Client: Which surface of the target does this nanobody cover?

Consultant: A patch of strands, loops and flanking helices on the BRCT domain of Coxiella burnetii DNA ligase, where hydrophobic and charged side chains mix.

Client: The target sequence is: VVKSEIAGKTFVLTGALKSLTREEAEEKIERSGGKATSSVSKNTDYVIVGENPGSKYEKAKALGISLIDEEAFLKLLKS

The starting nanobody is: EVQLVESGGGLVQPGGSLRLSCAASGRTSSIGLMAWYRQAPGKGRELVAGILSPGSTIYADSVKGRFTISRDNAKNTLYLQMNSLRPEDTAVYYCAAFLRIRRGGIDIVLTIKQYWGQGTLVTVSS

Co-folded model of the target and the binder:
Amino acid sequence: VVKSEIAGKTFVLTGALKSLTREEAEEKIERSGGKATSSVSKNTDYVIVGENPGSKYEKAKALGISLIDEEAFLKLLKS
Amino acid sequence: EVQLVESGGGLVQPGGSLRLSCAASGRTSSIGLMAWYRQAPGKGRELVAGILSPGSTIYADSVKGRFTISRDNAKNTLYLQMNSLRPEDTAVYYCAAFLRIRRGGIDIVLTIKQYWGQGTLVTVSS
């Protein structure tokens, strides 16, 4: 059984994605065994950066949280 | 290590244009995100524009439609084309770079490893 790279990881979305709504992206994360949260914390594994990111982008930088773009996120969903 | 050197700042009239350059040297293959920040007198440093990967750019609302960020990977140089300049764009502009690693088949930008240039002054005034 191929394990999802998303399972057990916490994600926060910021900005608008081109291929998915926020709700669709969050649903796909949850179905893959990950967790989508509304706030960046020290427990956040990745912030998914779309277009026109808000304060979550700056908080990710302040807390040292890794960033991925939409292309990287879509690749994670396919694994 | 990565070194960043900005150039292209100067005095320009409102409505004018400038093109900023940031030359990267050293271990440039490990750079993931490159960005321009600016610091206006009496204000904190703020993001102006960033480029995470080919085709993935970020702009502050205040510059969208007027500024264009681009990156020449062959020359390891980051550019900021600034058009329709306004007095409120007056600031020291800084080039920044953040480390990229590859994990699980994807590129990940690490925000804890940062490199900064010395800044270049842009003054927009009559």
């Amino acid at each position: 059984v191929v394990k999802s790279e998303i399972a057990g990881k916490t994600f926060v979305l910021t900005g608008a994605l081109k291929s998915l709504t926020r709700e669709e992206a969050e649903e796909k994360i949850e179905r893959s065994g990950g967790k989508a949260t509304s706030s960046v914390s020290k427990n956040t594994d990745y912030v998914i950066v779309g277009e026109n990111p808000g304060s979550k982008y700056e908080k990710a930088k302040a807390l040292g949280i890794s960033l991925i773009d939409e292309e990287a996120f879509l690749k994670l969903l396919k694994s | 290590e990565v070194q960043l050197v900005e150039s292209g700042g100067g005095l320009v009239q409102p409505g004018g244009s400038l093109r900023l350059s940031c030359a990267a040297s050293g271990r440039t293959s490990s750079i993931g995100l490159m960005a321009w920040y600016r610091q206006a007198p009496g204000k904190g440093r703020e993001l102006v524009a960033g480029i995470l990967s080919p085709g993935s750019t970020i702009y502050a609302d205040s510059v969208k439609g007027r500024f264009t960020i681009s990156r020449d990977n062959a020359k390891n140089t980051l550019y900021l084309q600034m058009n329709s300049l306004r007095p409120e764009d007056t600031a020291v502009y800084y080039c920044a770079a953040f480390l990229r690693i590859r994990r699980g088949g994807i590129d990940i930008v690490l925000t804890i490893k940062q490199y900064w240039g010395q800044g270049t002054l842009v003054t927009v005034s009559s």

How should I read the results?

Consultant: Structures and outcomes alike are computed, and none is confirmed by experiment. Numbering is sequential along each chain, not by antibody convention. Every replacement is in the binder, and each variant is compared with the baseline, the best design so far.

Client: In CDR3, Thr111 touches target Lys61, Gly64 and Leu67 and hydrogen-bonds to the Ile65 backbone. What does p.Thr111Trp do?

Consultant: It is predicted to impair binding, and no reliable pose emerges. The indole probably cannot fit where the small hydroxyl meets the backbone.

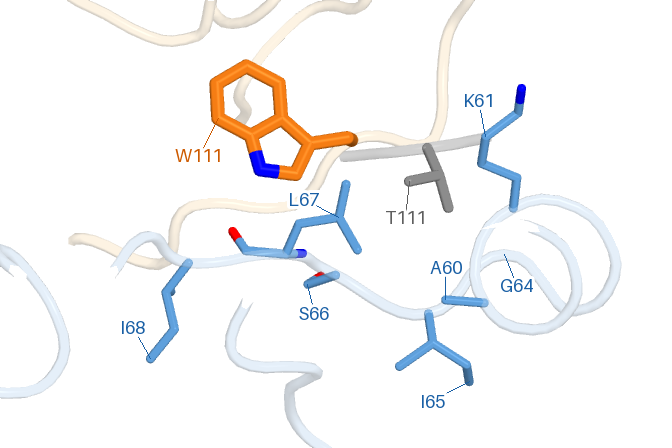
p.Thr111Trp on the baseline pose near target Lys61 and Ile65, with the old side chain gray, the new orange and target residues blue. Each close-up shows one of several predicted models, with close polar atoms joined by dashes; a bond that most other predictions lack is treated as absent in the text.

Client: And p.Thr111Arg, at the same site?

Consultant: Predicted binding is severely impaired, with placement uncertain. Length, and a positive charge near target Lys61, may both hurt.

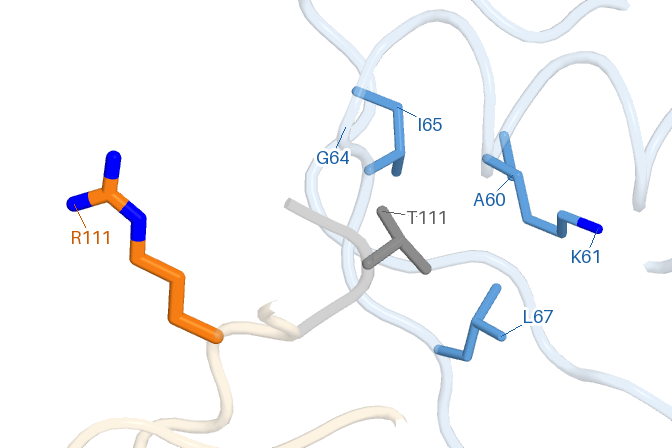
p.Thr111Arg on the baseline pose, near target Lys61 and Gly64.

Client: CDR2's Ser53 hydrogen-bonds to target Asp69, and CDR3's Ile108 rests against target Tyr46. What about p.Ser53Lys/p.Ile108Gln?

Consultant: The pair is predicted to impair binding greatly. Either contact could suffer, but with two changes and no dependable pose, neither can be blamed.

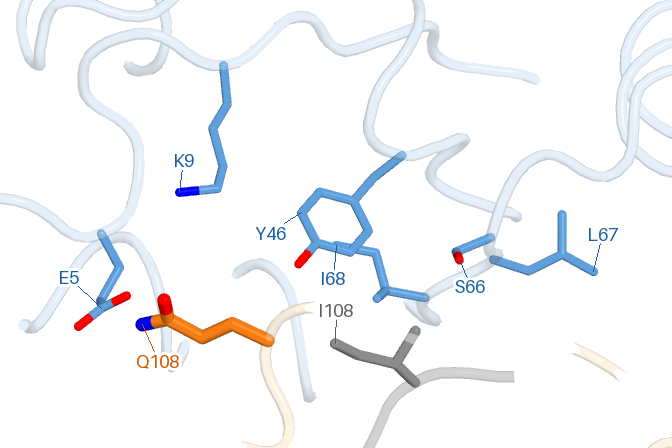
p.Ile108Gln on the baseline pose, near target Tyr46 and Ile68.

Client: Ser56 in CDR2 only grazes target Asp69. How does p.Ser56Arg fare?

Consultant: It sharply impairs predicted binding and leaves the pose unresolved. Despite its complementary charge, arginine may be too large here.

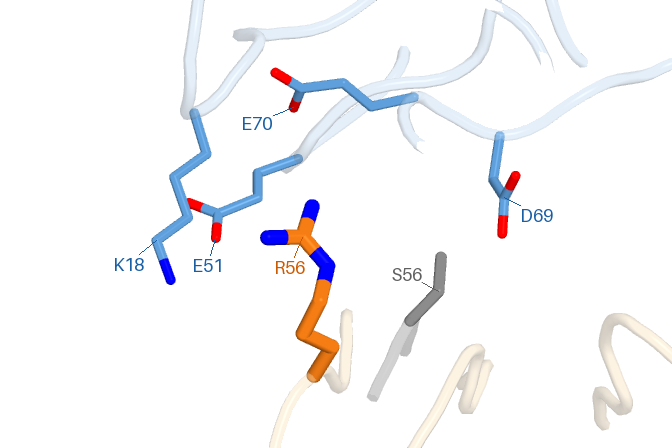
p.Ser56Arg near target Lys18, Asp69 and Glu70.

Client: What if both serines beside target Asp69 change, in p.Ser53Ile/p.Ser56Asp?

Consultant: A large impairment is predicted, without a trustworthy pose. Losing a hydrogen bond or bringing two acids together might explain it.

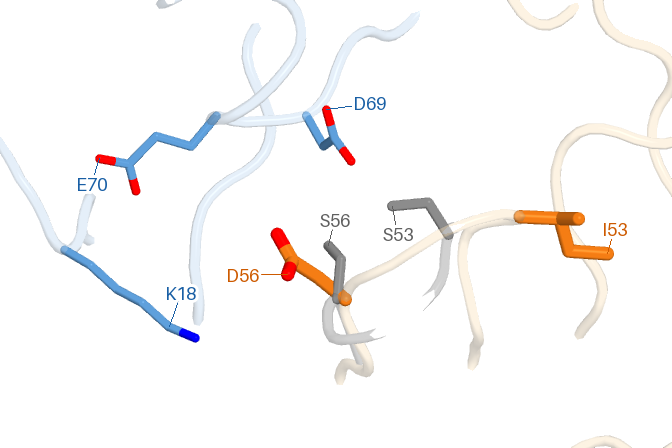
p.Ser53Ile/p.Ser56Asp on the baseline pose, near target Asp69.

Client: Ile106 in CDR3 lies against the target's helical Ala72, Lys75 and Leu76. What of p.Ile106Trp?

Consultant: That is expected to impair binding badly. The new contacts are uncertain, but tryptophan may be too bulky for this patch.

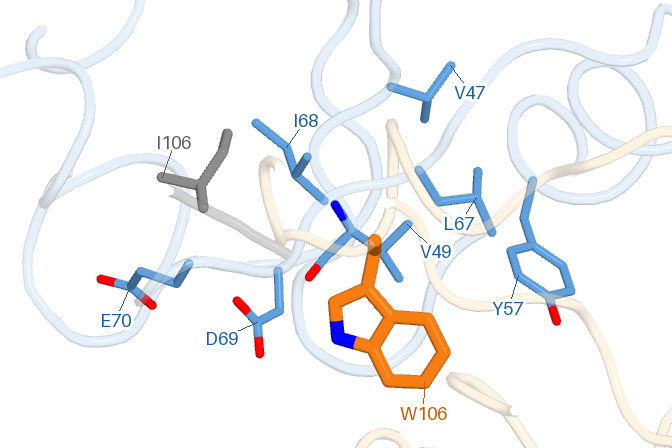
p.Ile106Trp on the baseline pose, with target Leu67, Ile68 and Asp69.

Client: Leu110 in CDR3 brushes target Ser66. Does p.Leu110His matter?

Consultant: It is predicted to impair binding, and the nanobody finds no clear position. So faint a contact doesn't explain why.

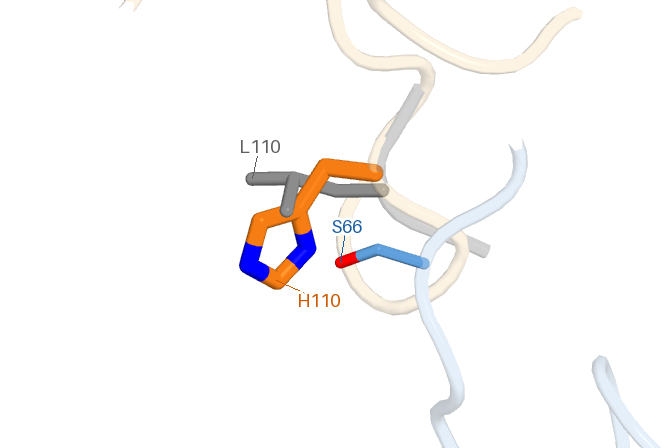
p.Leu110His beside target Ser66.

Client: Back at binder Thr111, by the target's Ile65 backbone, what about p.Thr111Asp?

Consultant: Modelled binding is heavily impaired and the pose doubtful. Aspartate is small but cannot donate a hydrogen bond as the hydroxyl does, suggesting that size alone is insufficient.

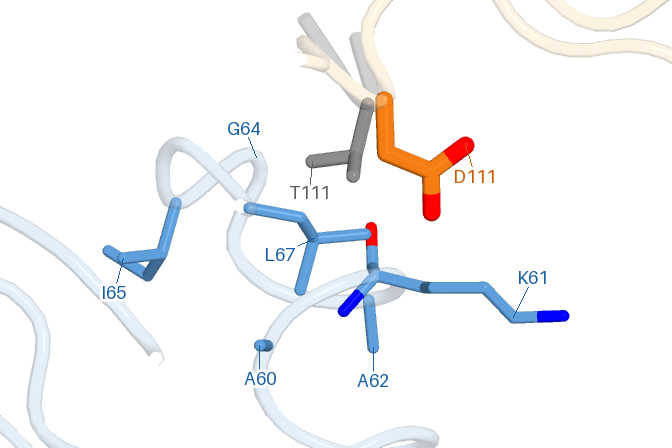
p.Thr111Asp near target Lys61, Gly64 and Ile65.

Client: And p.Ser56Thr/p.Ile108Thr, at the positions facing target Asp69 and Tyr46?

Consultant: Together they strongly impair predicted binding, with no settled arrangement. Added branching at 56 or lost hydrophobic surface at 108 could be responsible.

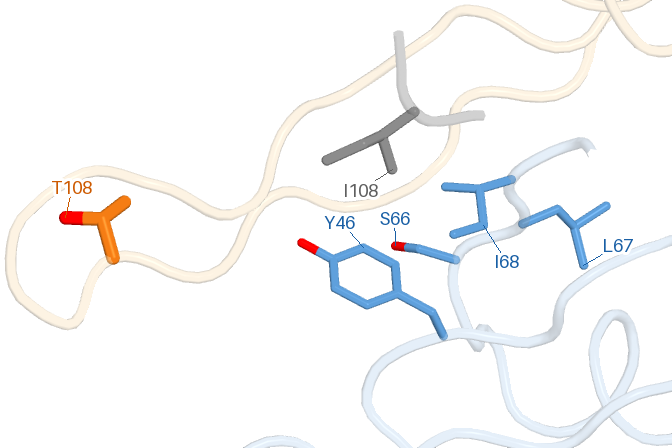
p.Ile108Thr on the baseline pose, near target Tyr46.

Client: What does p.Ser56Glu make of that light contact with target Asp69?

Consultant: It is predicted to impair binding severely, leaving the contacts unknown. Since both charges fare badly, size seems the likelier common problem.

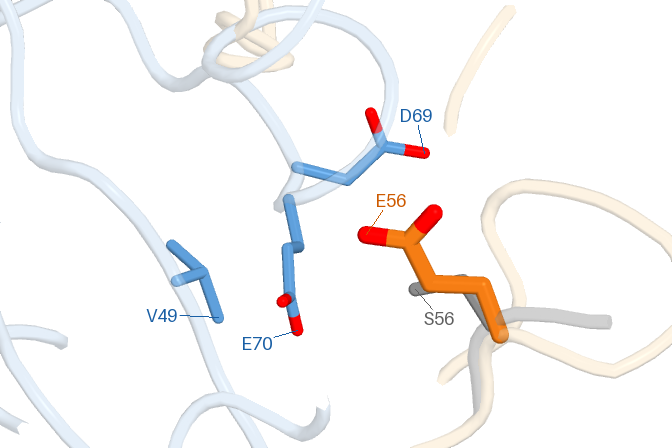
p.Ser56Glu on the baseline pose, near target Asp69 and Glu70.

Client: How about p.Thr111Tyr, where threonine meets the target's Gly64 and Ile65?

Consultant: Expect greatly impaired binding, again without a credible pose. Tyrosine has a hydroxyl, but presumably holds it too far out.

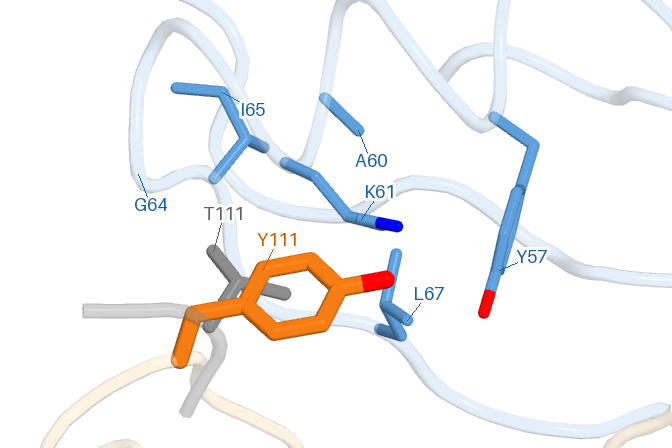
p.Thr111Tyr on the baseline pose, near target Lys61 and Ile65.

Client: Take p.Ser53Lys/p.Ile108Met, replacing the partners of target Asp69 and Tyr46.

Consultant: Predicted binding is much impaired, and the geometry unclear. Keeping 108 hydrophobic doesn't rescue the pair, which casts suspicion on the lysine without isolating it.

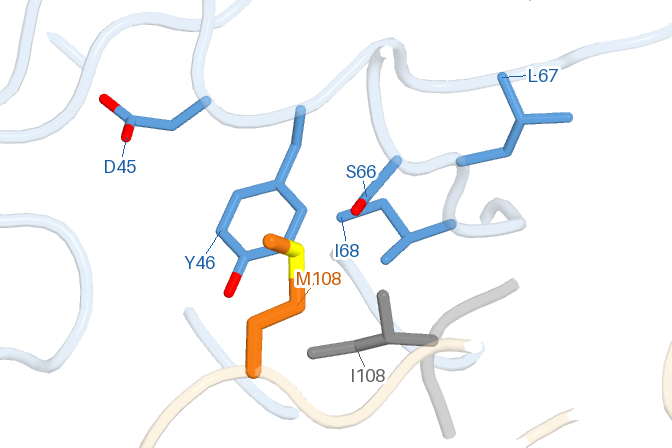
p.Ile108Met on the baseline pose, near target Tyr46 and Ile68.

Client: And p.Leu110Thr/p.Thr111Arg, along the target loop from Gly64 to Leu67?

Consultant: The prediction is a major impairment, with no firm placement. Arginine at 111 does this alone, so the other replacement's effect is unknown.

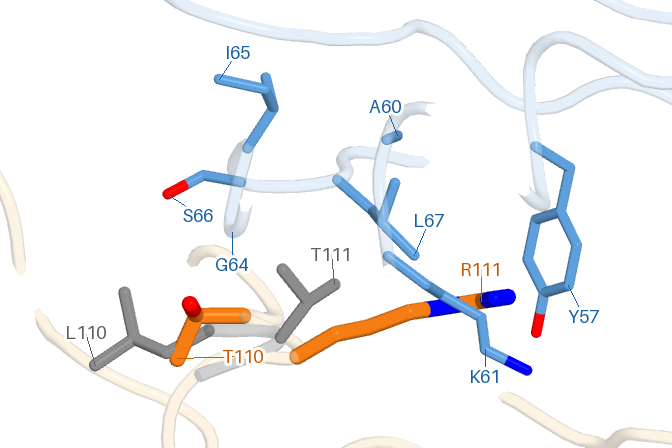
p.Leu110Thr/p.Thr111Arg on the baseline pose, near target Lys61 and Ser66.

Client: Asp107 in CDR3 skims target Ile68 and Ala72. What follows from p.Asp107Ile?

Consultant: It impairs computed binding and makes the pose unreliable. The contacts offer little explanation, though aspartate might help shape the loop.

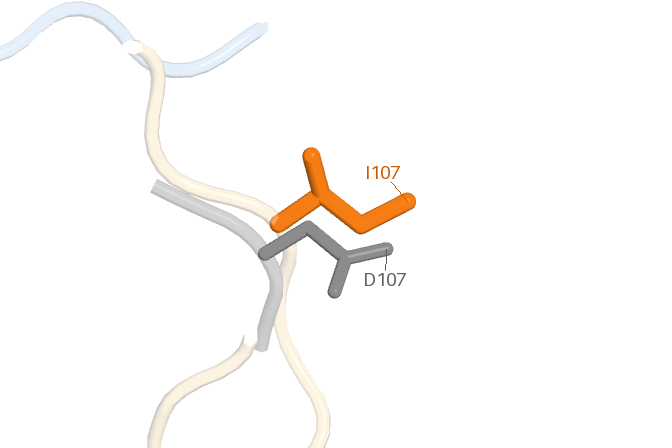
p.Asp107Ile, with no target residue close enough to draw.

Client: Ile58 in CDR2 sits against target Val49, Pro53 and Tyr57. What about p.Ile58Phe?

Consultant: It is predicted to improve binding and becomes the baseline. The ring meets the same three residues, probably covering their hydrophobic surface more fully. In the binder's framework, Tyr37 gains a hydrogen bond to target Tyr57, while Lys64 loses one to target Asn52.

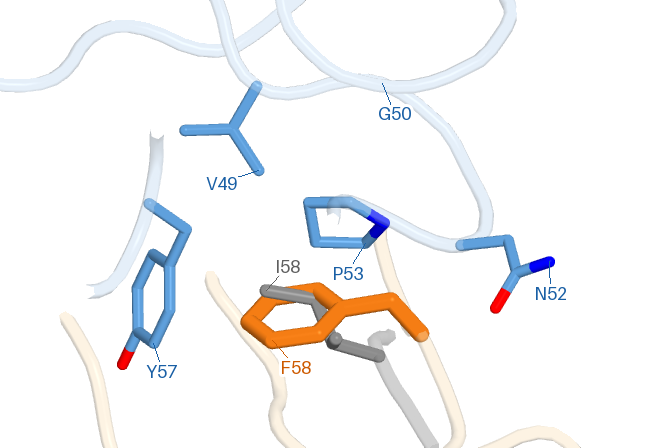
p.Ile58Phe near target Val49, Pro53 and Tyr57.

Client: In CDR3, Phe98 leans on target Lys61, and Ile108 on target Tyr46. How does p.Phe98Leu/p.Ile108Val compare?

Consultant: Predicted binding improves, and both are carried forward. Leu98 only brushes target Tyr57, Lys61 and Leu67, while Val108 keeps the contact with target Tyr46. Binder Thr111 now nestles against target Ile65, and binder Gln114 hydrogen-bonds to target Lys61. The binder loses the hydrogen bonds from Tyr37 to target Tyr57 and from Ser53 to target Asp69, plus Ile112's contact with target Gly64. Smaller side chains may let CDR3 settle differently, but neither earns the credit alone.

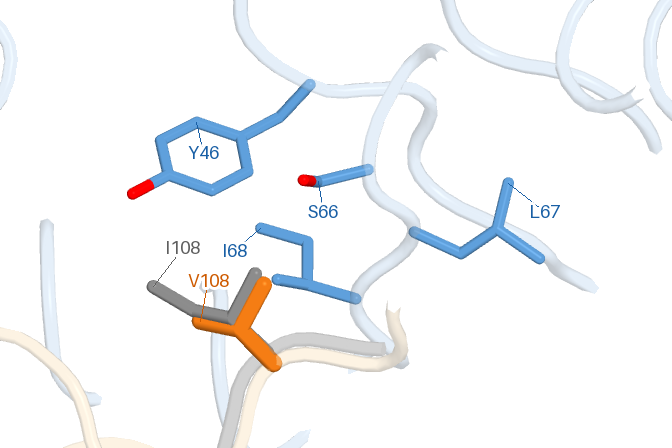
p.Ile108Val near target Tyr46 and Ile68.

Client: In this baseline, CDR2's Leu52 contacts target Asp69. What does p.Leu52Phe do?

Consultant: It improves modelled binding and joins the baseline. The ring spans target Val49, Leu67, Ile68 and Asp69, plausibly filling hydrophobic space that leucine leaves open. Binder Ser56 now touches and hydrogen-bonds to target Asp69, and binder Tyr37 regains its bond to target Tyr57. Binder Arg102 no longer sits near the like charge of target Lys75, though binder Gln114 loses its bond to target Lys61.

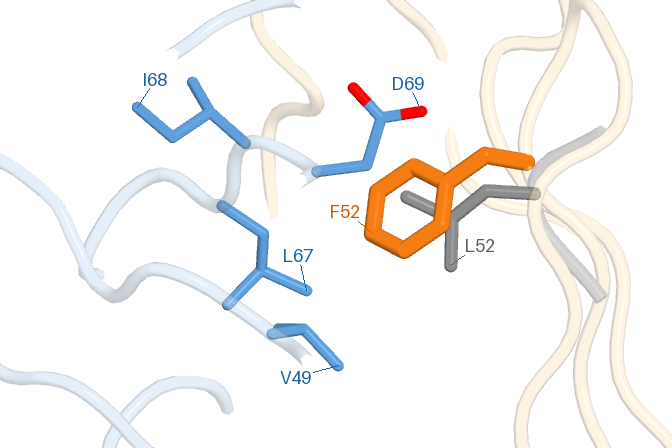
p.Leu52Phe near target Val49, Leu67, Ile68 and Asp69.

Client: With binder Phe52 touching those four residues, what about p.Phe52Ala?

Consultant: That is predicted to impair binding, so phenylalanine stays. Alanine reaches only target Asp69, and binder Tyr37 loses its bond to target Tyr57. Binder Ser53, the Gly55 backbone and Gln114 gain hydrogen bonds to target Asp69, Lys18 and Lys61 respectively, but these apparently cannot repay the lost hydrophobic contact.

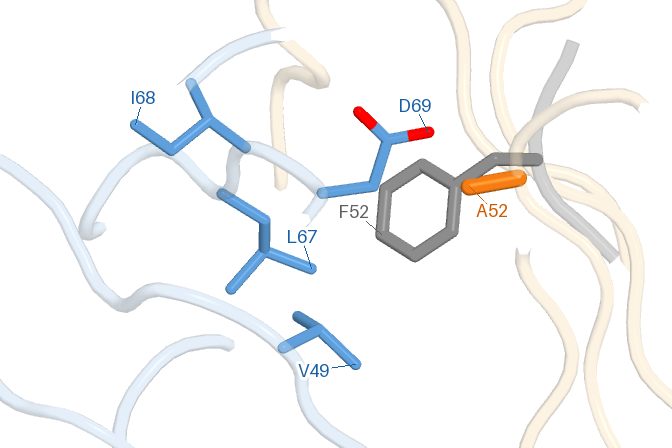
p.Phe52Ala near target Val49, Leu67, Ile68 and Asp69.

Client: And p.Ile106Thr, where isoleucine meets target Ala72, Lys75 and Leu76?

Consultant: A large impairment of binding is predicted. Threonine holds no consistent contact, the pose shifts, and binder Tyr37 loses its bond to target Tyr57. Taken with tryptophan, this suggests that the helix needs a medium-sized hydrophobic partner.

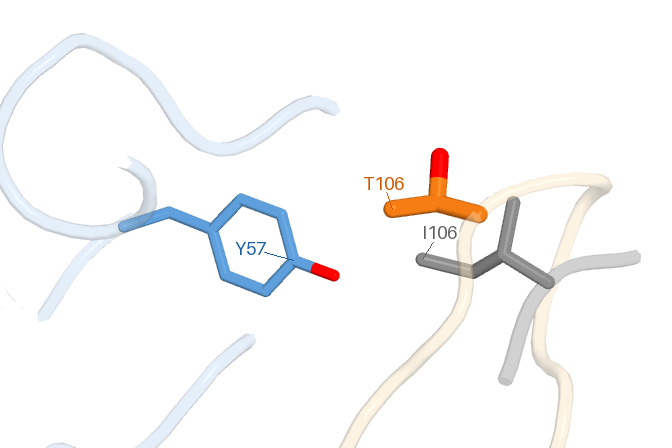
p.Ile106Thr, with the old binder laid onto the new pose and target Tyr57 drawn.

Client: Which design comes out best overall?

Consultant: The one carrying p.Leu52Phe/p.Ile58Phe/p.Phe98Leu/p.Ile108Val, which is predicted to improve binding greatly over the start and has a confidently modelled interface. Its sequence is: EVQLVESGGGLVQPGGSLRLSCAASGRTSSIGLMAWYRQAPGKGRELVAGIFSPGSTFYADSVKGRFTISRDNAKNTLYLQMNSLRPEDTAVYYCAALLRIRRGGIDVVLTIKQYWGQGTLVTVSS

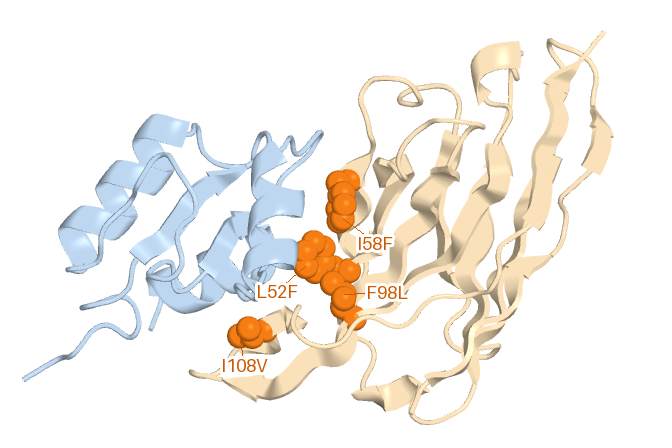
The whole final complex, with the target pale blue, the binder pale orange and side chains that differ from the start as orange spheres.

Client: So what does this target want from a binder?

Consultant: The predictions favor phenylalanine at binder positions 52 and 58, covering the hydrophobic surface around target Val49. In CDR3, they favor isoleucine at 106 against the helix and threonine at 111, whose compact hydroxyl reaches the target backbone. Binder Val109 pairs backbone to backbone with target Leu67, and binder Leu98 and Val108 are supported only as a pair. The framework adds polar contacts, from Tyr37 to target Tyr57, Glu58 and Lys61, and from Lys64 to target Glu51 and Asn52.

On the binder, the predictions argue against bulky or charged residues at 111, long charged ones at 56, tryptophan or threonine at 106, and alanine at 52. Even the lightly touching Asp107 and Leu110 fare better than the replacements tried.